# Minibinder replacements at the interface with CpaF

The target is the Flp pilus assembly ATPase CpaF from an unclassified Microbacterium, possibly a single domain of it.

Target sequence: MMMSVDVPDPDVDAGQVIVSLTVFSADPIDQLASFGTERAAGESEHRYSLGTITFDQPDWNARIDQLESALDTLLDFLDPLPEAVLHAEGTVVRIFMTLPRGAETISARLVRRLANLNVTLWIDT

Starting binder sequence: SEASYRYRRNEDGRYPFALMYVDDEDRLQLFLDGKSSVEIAGEELLESLEELREAVREESEKLRR

A model of the two together, with the target as the first chain:
């Protein structure tokens, strides 16, 4: 029988935040060439990893500010892209977030920014 | 209780969070309970934000009458 000391489960680690921005597309996106293409042999789509930001902030008020700043930093990489590129058929713009359980906050400005950039959120805790 | 117009609950498992509402600082508050692993489009978040804001405004108009 295994004895379990109070080792934190990564999915319940209070204060840990991981956010990443990835663009998937059926066709190459020339405007993202500087980020490279993660296209393994046998894959039918292009995958552009635009960035990952990780931080640990257990204080809720500070975490809100850090999360907002991290998301803005990642989304800034999308600002040069034409709207037609962001909305193209076969293109997915995804932010993947690992967040602590409990209350999290997103400003109305940032919600509008996500919508305007056609970003989809995947949230995991 | 009038709290229902201020909140949207994850009744059908559509959201990656248990509850959302808009606070006095025009921020979207999310309660993450770890039970849902679905994605949500930024457009759906915006629609929800605007619907919640409109519901609060409409209730305020009723109270002024």
């Amino acid at each position: 029988m295994m004895m379990s000391v109070d080792v934190p489960d990564p999915d319940v680690d209070a204060g840990q935040v991981i956010v990443s921005l990835t663009v998937f597309s059926a066709d190459p996106i020339d405007q993202l060439a500087s980020f490279g293409t993660e296209r393994a042999a046998g894959e039918s789509e292009h995958r552009y990893s635009l960035g990952t930001i990780t931080f640990d902030q257990p204080d809720w008020n500070a975490r809100i500010d850090q999360l907002e700043s991290a998301l803005d930093t990642l989304l800034d990489f999308l600002d040069p892209l034409p709207e037609a590129v962001l909305h193209a058929e076969g293109t997915v713009v995804r932010i993947f977030m690992t967040l602590p359980r409990g209350a999290e906050t997103i400003s109305a400005r940032l919600v509008r920014r996500l919508a305007n950039l056609n970003v989809t959120l995947w949230i995991d805790t | 209780s009038e709290a229902s117009y201020r909140y949207r609950r994850n009744e059908d498992g559509r959201y990656p969070f248990a509850l959302m509402y808009v606070d006095d600082e025009d921020r979207l508050q999310l309660f993450l309970d770890g039970k849902s692993s679905v994605e949500i489009a930024g457009e759906e978040l915006l629609e929800s934000l605007e619907e919640l804001r409109e519901a609060v405004r409409e209730e305020s108009e009723k109270l002024r009458r």

Every structure and binding effect described here is predicted by computation rather than measured.

## Strand 3 and the adjoining loop

In this model, Q29→A/D33→Y appears to leave the binder worse at binding the target. Binder Q29, on strand 3, lies against target T105 and hydrogen bonds to it, which alanine is too short and nonpolar to do. In the loop, D33 only grazes target R101, and tyrosine finds no lasting partner. The lost hydrogen bond is a plausible cause.

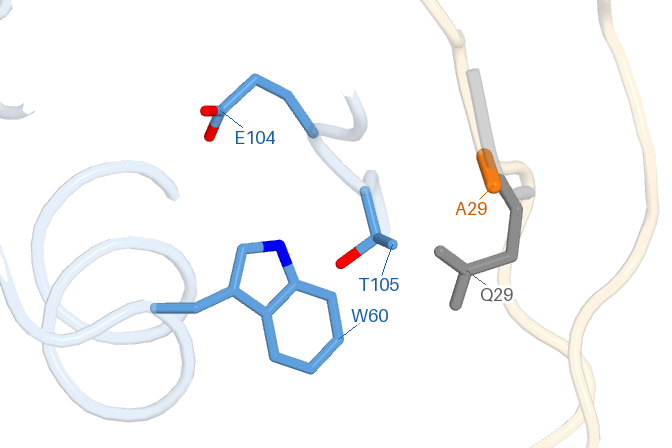
Q29→A near target W60, E104 and T105, with the old side chain gray, the new one orange and target residues blue. Here and below, any dashes link polar atoms that lie close in one sampled model; some don't hold up in repeat predictions, and the text doesn't count them.

In terms of predicted binding, D26→M/L30→F is neither a gain nor a loss relative to the running best, still the starting design. Both strand 3 positions keep their backbone hydrogen bonds, to target A108 and E104 respectively. Methionine adds contact with A108, and phenylalanine reaches beyond target I106 to L99, E104 and I123. The broader contact brings no net benefit.

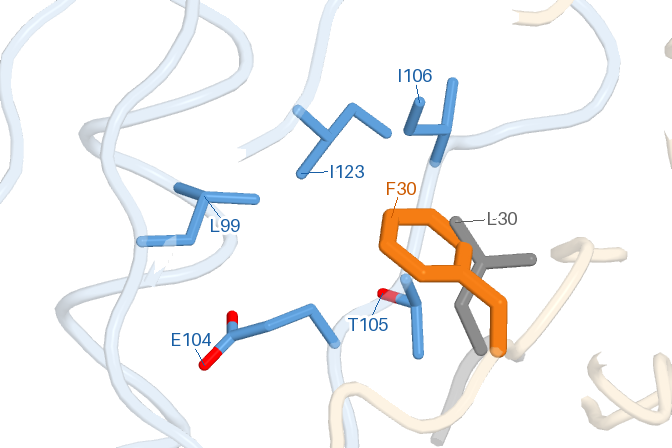
L30→F among target L99, E104, I106 and I123.

If F31→I/L32→I is engineered into this binder, the target is expected to find it a looser partner. Either side chain at binder position 31 rests on target A103. Binder L32 nestles among target L99, E104, I123 and T125, whereas isoleucine keeps only T125 and the backbone bond to target G102. Branching nearer the backbone may cost it the necessary reach.

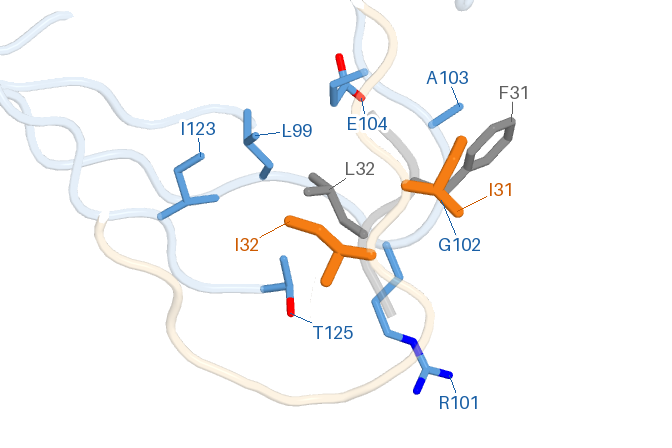
F31→I/L32→I beside target L99, A103, I123 and T125.

In our computational screen, D23→A/G34→P is predicted to strengthen binding, and this mutant becomes the running best. Binder position 23 stays out of the interface, and P34 only brushes target T125. However, the backbones of binder D33 and K35 now hydrogen bond to T125, while L32 loses target L99. Proline restricts backbone rotation and may hold the loop in a suitable shape, although it is not tested alone.

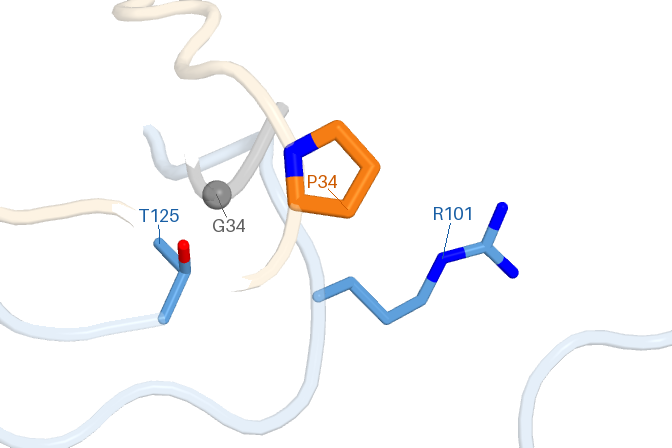
G34→P near target R101 and T125.

## Strand pairing and the helix face

For L28→P/L32→I/I40→L, predicted binding is much lower. Binder L28 normally touches target V111 and pairs with the backbone of target I106, but proline has no amide hydrogen to donate. Strand 3 slips by two residues: binder P28 takes over target A108 from D26, L30 pairs with target I106, and I32 with target E104. On strand 4, L40 keeps its backbone bond to target L121. The slip probably accounts for much of the loss.

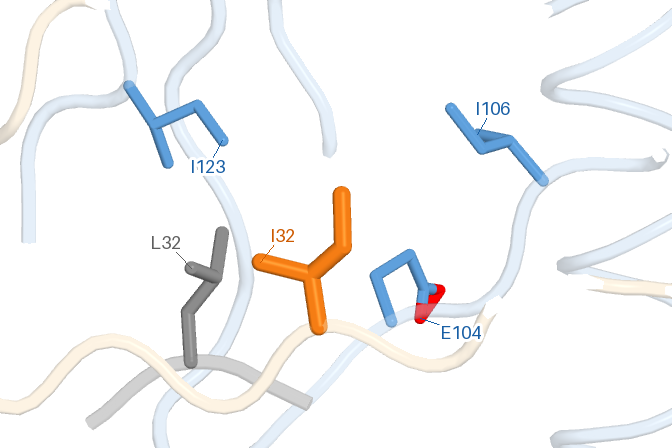
L32→I near target E104, I106 and I123, with the old binder overlaid on the new pose.

With L32→Y/D33→Y/L49→P, the binder's modelled hold on the target is far looser. The complex cannot be placed reliably, so the new contacts are unknown. The replacements crowd two rings into the loop beside target G102 and T125, and remove a helix leucine that covers target A108 and V111. Proline within a helix is a likely source of disruption.

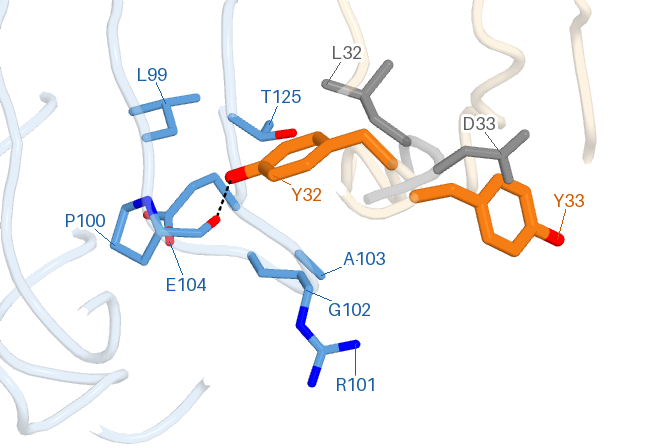
L32→Y/D33→Y near target G102, E104 and T125.

In this model, Q29→H/G42→E/L49→E appears to leave the binder much worse at binding, again without a trustworthy arrangement. Binder Q29 has only marginal contacts in the running best. G42, however, sits close enough to hydrogen bond with the backbone of target V119 and may lack room for a side chain. Glutamate at position 49 would also bring charge against nonpolar target A108 and V111.

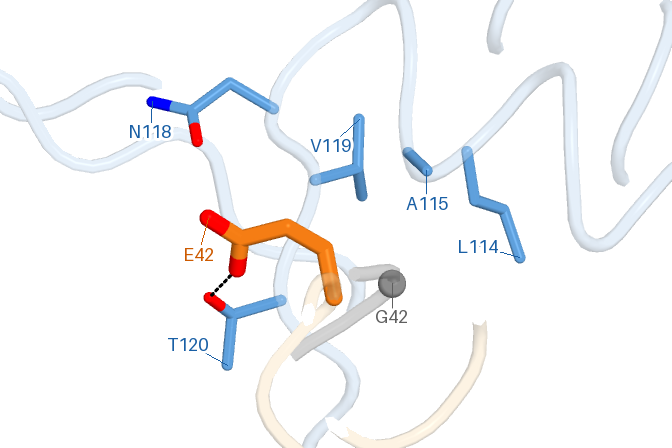
G42→E near target L114, A115 and V119.

## Side chains along strand 3

In terms of predicted binding, Q29→R/L45→I is level with the running best. Arginine is long enough to lie against target W60, whose aromatic ring suits a cationic neighbor. In the helix, isoleucine firms up light contacts with target V111 and L121. The contacts do not explain why no gain follows.

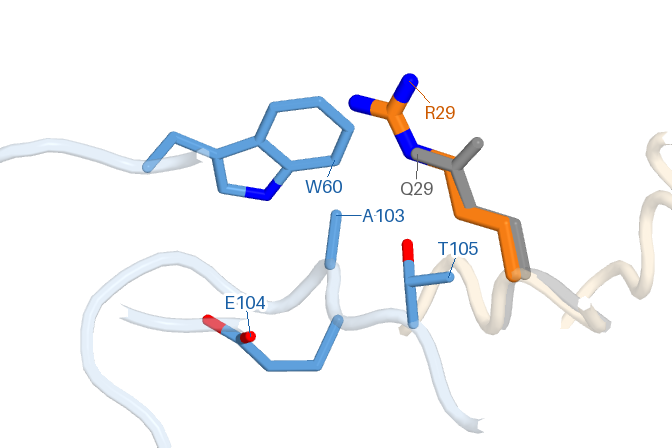
Q29→R beside target W60 and T105.

With R27→Q/L28→T/Q29→I engineered in, the target is expected to find the binder a looser partner. Neutral glutamine gives up the salt bridge from binder R27 to target D65, along with contact to target S107. The smaller, more polar T28 still pairs with target I106 but leaves target V111, and I29 makes only glancing contacts. Both the lost charge and the lost hydrophobic cover may matter.

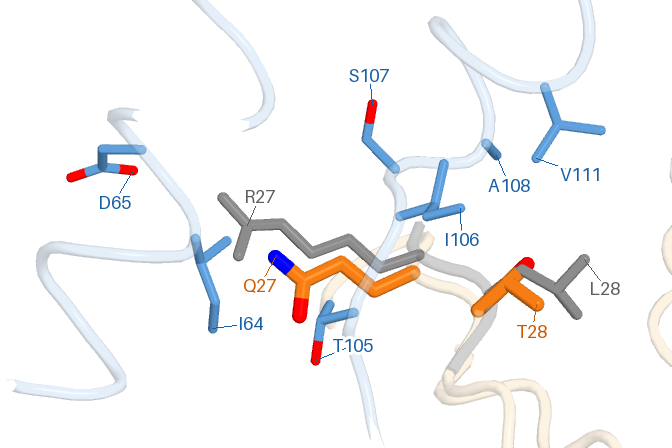
R27→Q/L28→T near target D65, I106, S107 and V111.

In our computational screen, L30→I/F31→I is predicted to leave binding about unchanged. Binder position 30 trades target I106 for I123 while staying paired with target E104, and I31 largely withdraws from target A103. Small gains elsewhere may offset this and the loss of backbone pairing between binder K35 and target T125.

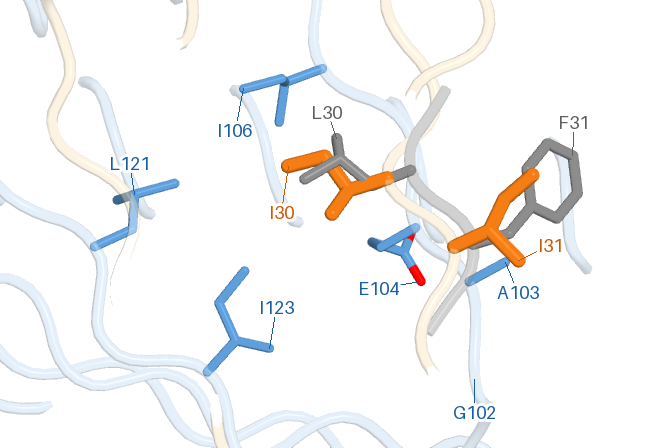
L30→I/F31→I near target A103, I106 and I123.

For N10→V/Q29→R/L30→I, predicted binding is higher, and all three replacements enter the running best. Binder R29 lies against target W60 and also hydrogen bonds to target T105, while I30 again turns from target I106 to I123. Position 10, on strand 1, stays clear of the target, so any effect there is presumably indirect. R29 and I30 each appeared earlier in a neutral mutant, so no single replacement can be credited.

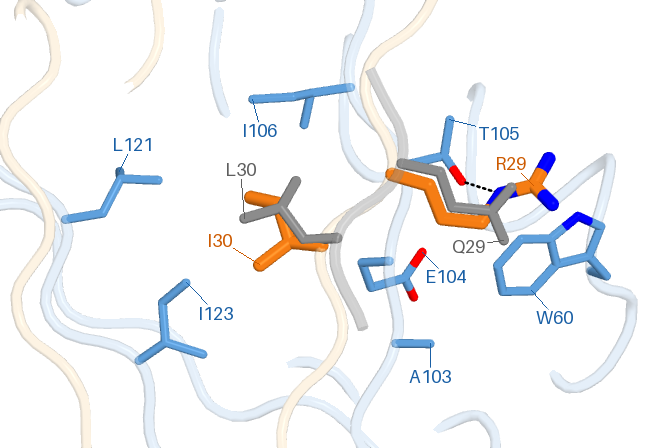
Q29→R/L30→I among target W60, T105, I106 and I123.

## Strand 4 and the helix

With R29→E/S37→K/L46→I, the modelled hold on the target is looser. Binder E29 still touches target T105 but loses the hydrogen bond and the contact with target W60. On strand 4, lysine forfeits the hydrogen bonds of S37 to target W122 and D124, despite a charge complementary to the aspartate. I46 keeps the helix contacts with target V111, R112 and A115, which points toward the polar replacements.

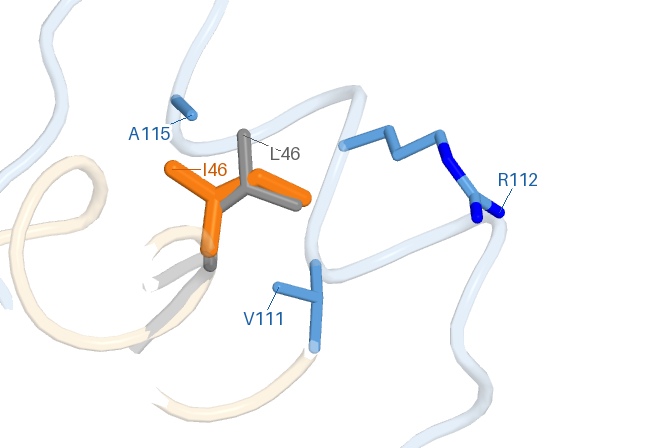
L46→I facing target V111, R112 and A115.

In this model, F31→I/L45→I appears to leave the binder worse at binding. Binder I31 still meets target A103, and I45 adds target V111 to its contact with L121. Elsewhere, binder R27 loses its salt bridge to target D65. The local contacts offer little explanation.

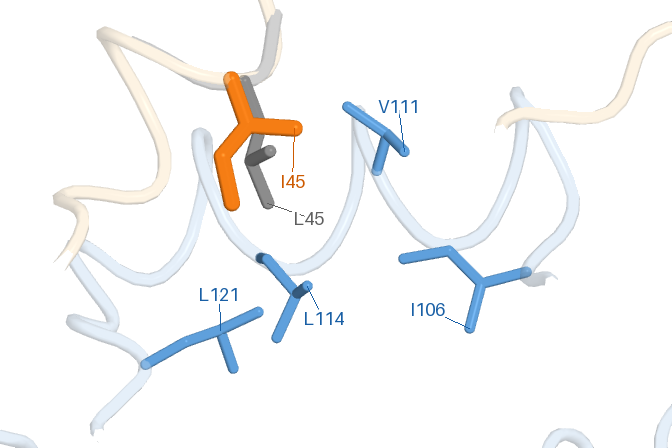
L45→I near target V111 and L121.

In terms of predicted binding, V22→N/K35→G/L45→I is a step backward from the running best. Binder I45 again gains target V111, but binder L28 loses it and R29 loses its hydrogen bond to target T105. Glycine weakens the backbone pairing with target T125, perhaps by making strand 4 more flexible. Asparagine at position 22 is away from the target and could unsettle the binder's own sheet.

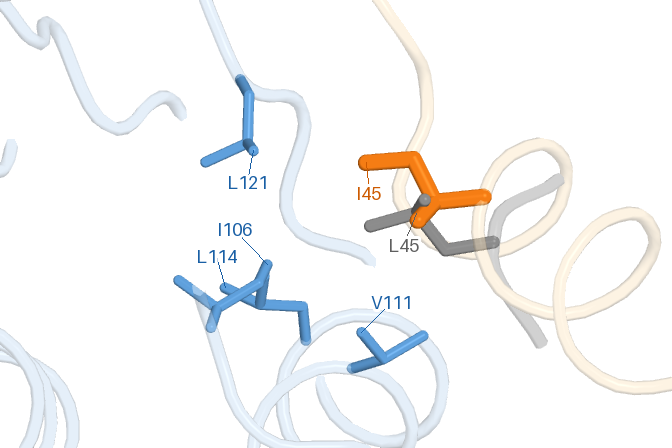
L45→I among target I106, V111, L114 and L121.

## The loop and its flanking strands

If L28→N/P34→V/I40→L is engineered into this binder, the target is expected to find it a far looser partner. The pose moves and strand 3 again slips by two, pairing binder N28 with target A108 and V34 with target G102. Binder R27 loses target D65, while L40 stays paired with target L121. Both slipped mutants lack L28, suggesting that its contact with target V111 sets the register, although both also carry I40→L.

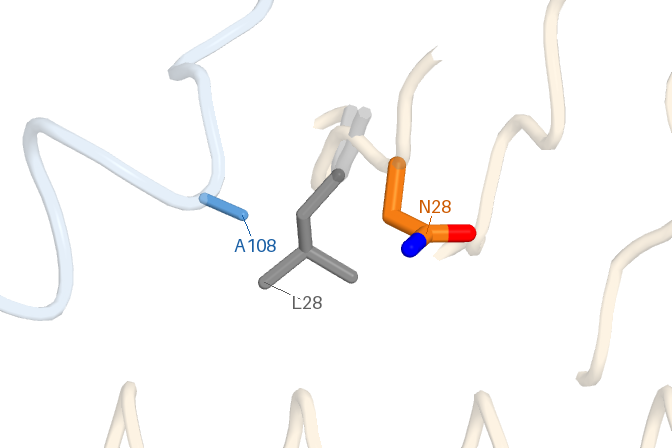
L28→N beside target A108, with the old binder overlaid on the new pose.

In our computational screen, D33→P/A55→I is predicted to weaken binding. Binder P33 preserves the backbone hydrogen bond to target T125, and helix position 55 remains outside the interface. Binder I30 loses target I123, so consecutive prolines might strain the loop, but the contacts leave the cause unclear.

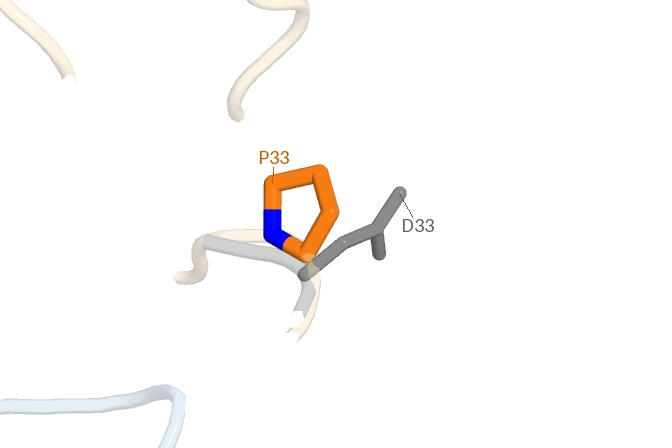
A close-up of D33→P, with no target residue near enough to be drawn.

For R27→T/I30→Y/V38→Y, predicted binding is lower. Threonine cannot form the salt bridge to target D65. Binder Y30 spreads over target L99, E104 and I106, while Y38 leans on target I123. The added bulk may displace neighbors, since binder L28, R29 and S37 each lose an interaction.

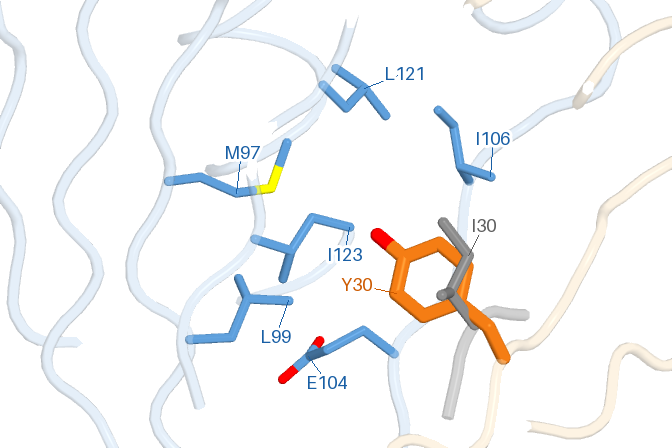
I30→Y among target L99, E104, I106 and I123.

With F31→I/R53→M, the modelled hold on the target is looser. Methionine removes the like-charge pairing of binder R53 with target R112, which might be expected to help. However, binder L46 loses contact with R112, and I31 only skims target A103. No mutant carrying F31→I improves on the running best, which tentatively favors the aromatic ring.

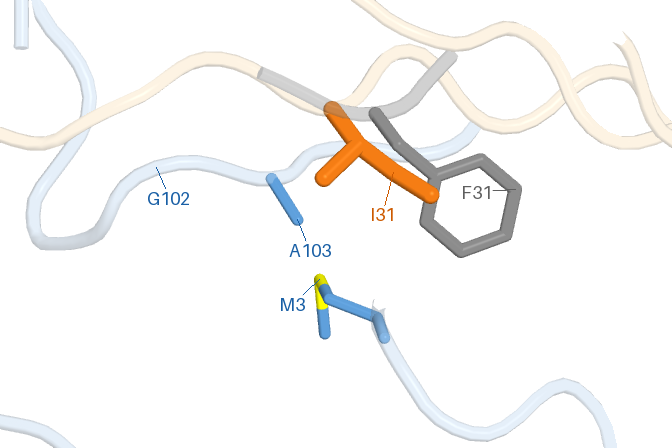
F31→I near target M3, G102 and A103.

## The whole interface

The best design overall carries N10→V/D23→A/Q29→R/L30→I/G34→P. It is predicted to bind far better than the starting design, with a confidently modelled interface.

Final binder sequence: SEASYRYRRVEDGRYPFALMYVADEDRLRIFLDPKSSVEIAGEELLESLEELREAVREESEKLRR

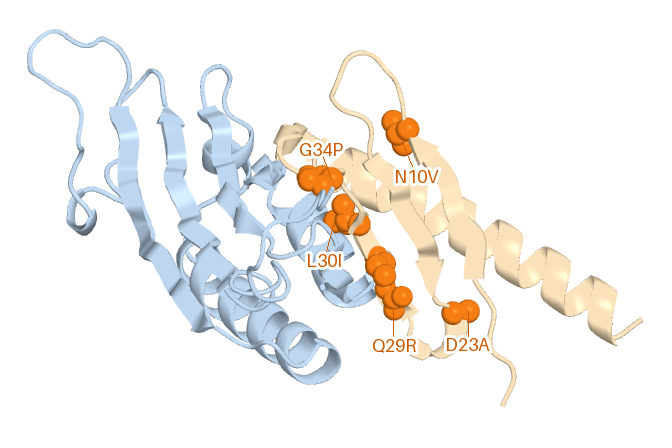
The final complex, with the target pale blue, the binder pale orange and side chains that differ from the start as orange spheres.

The predictions favor a binder that pairs backbones along two target edges, with strand 3 and its loop following target G102 to A108, and strand 4 following target L121 to T125. Binder L28, L46 and L49 supply aliphatic cover around target V111, L45 meets target L121, and I30 and L32 meet target I123. Arginines suit binder position 27, near target D65, and position 29, near target W60 and T105. Binder S37 offers a small hydrogen-bonding group to target W122 and D124, and E39 an acid to target R94. The favored design also keeps F31 over target A103, proline at loop position 34 and glycine at helix position 42.

Although the evidence comes from combined replacements, the predictions argue against proline or polar residues at binder position 28, proline or charge at 49, and removing the charge at 27. Larger rings at position 30 add contact without a predicted gain, so preserving strand register and the specific polar pairs appears more useful than adding bulk.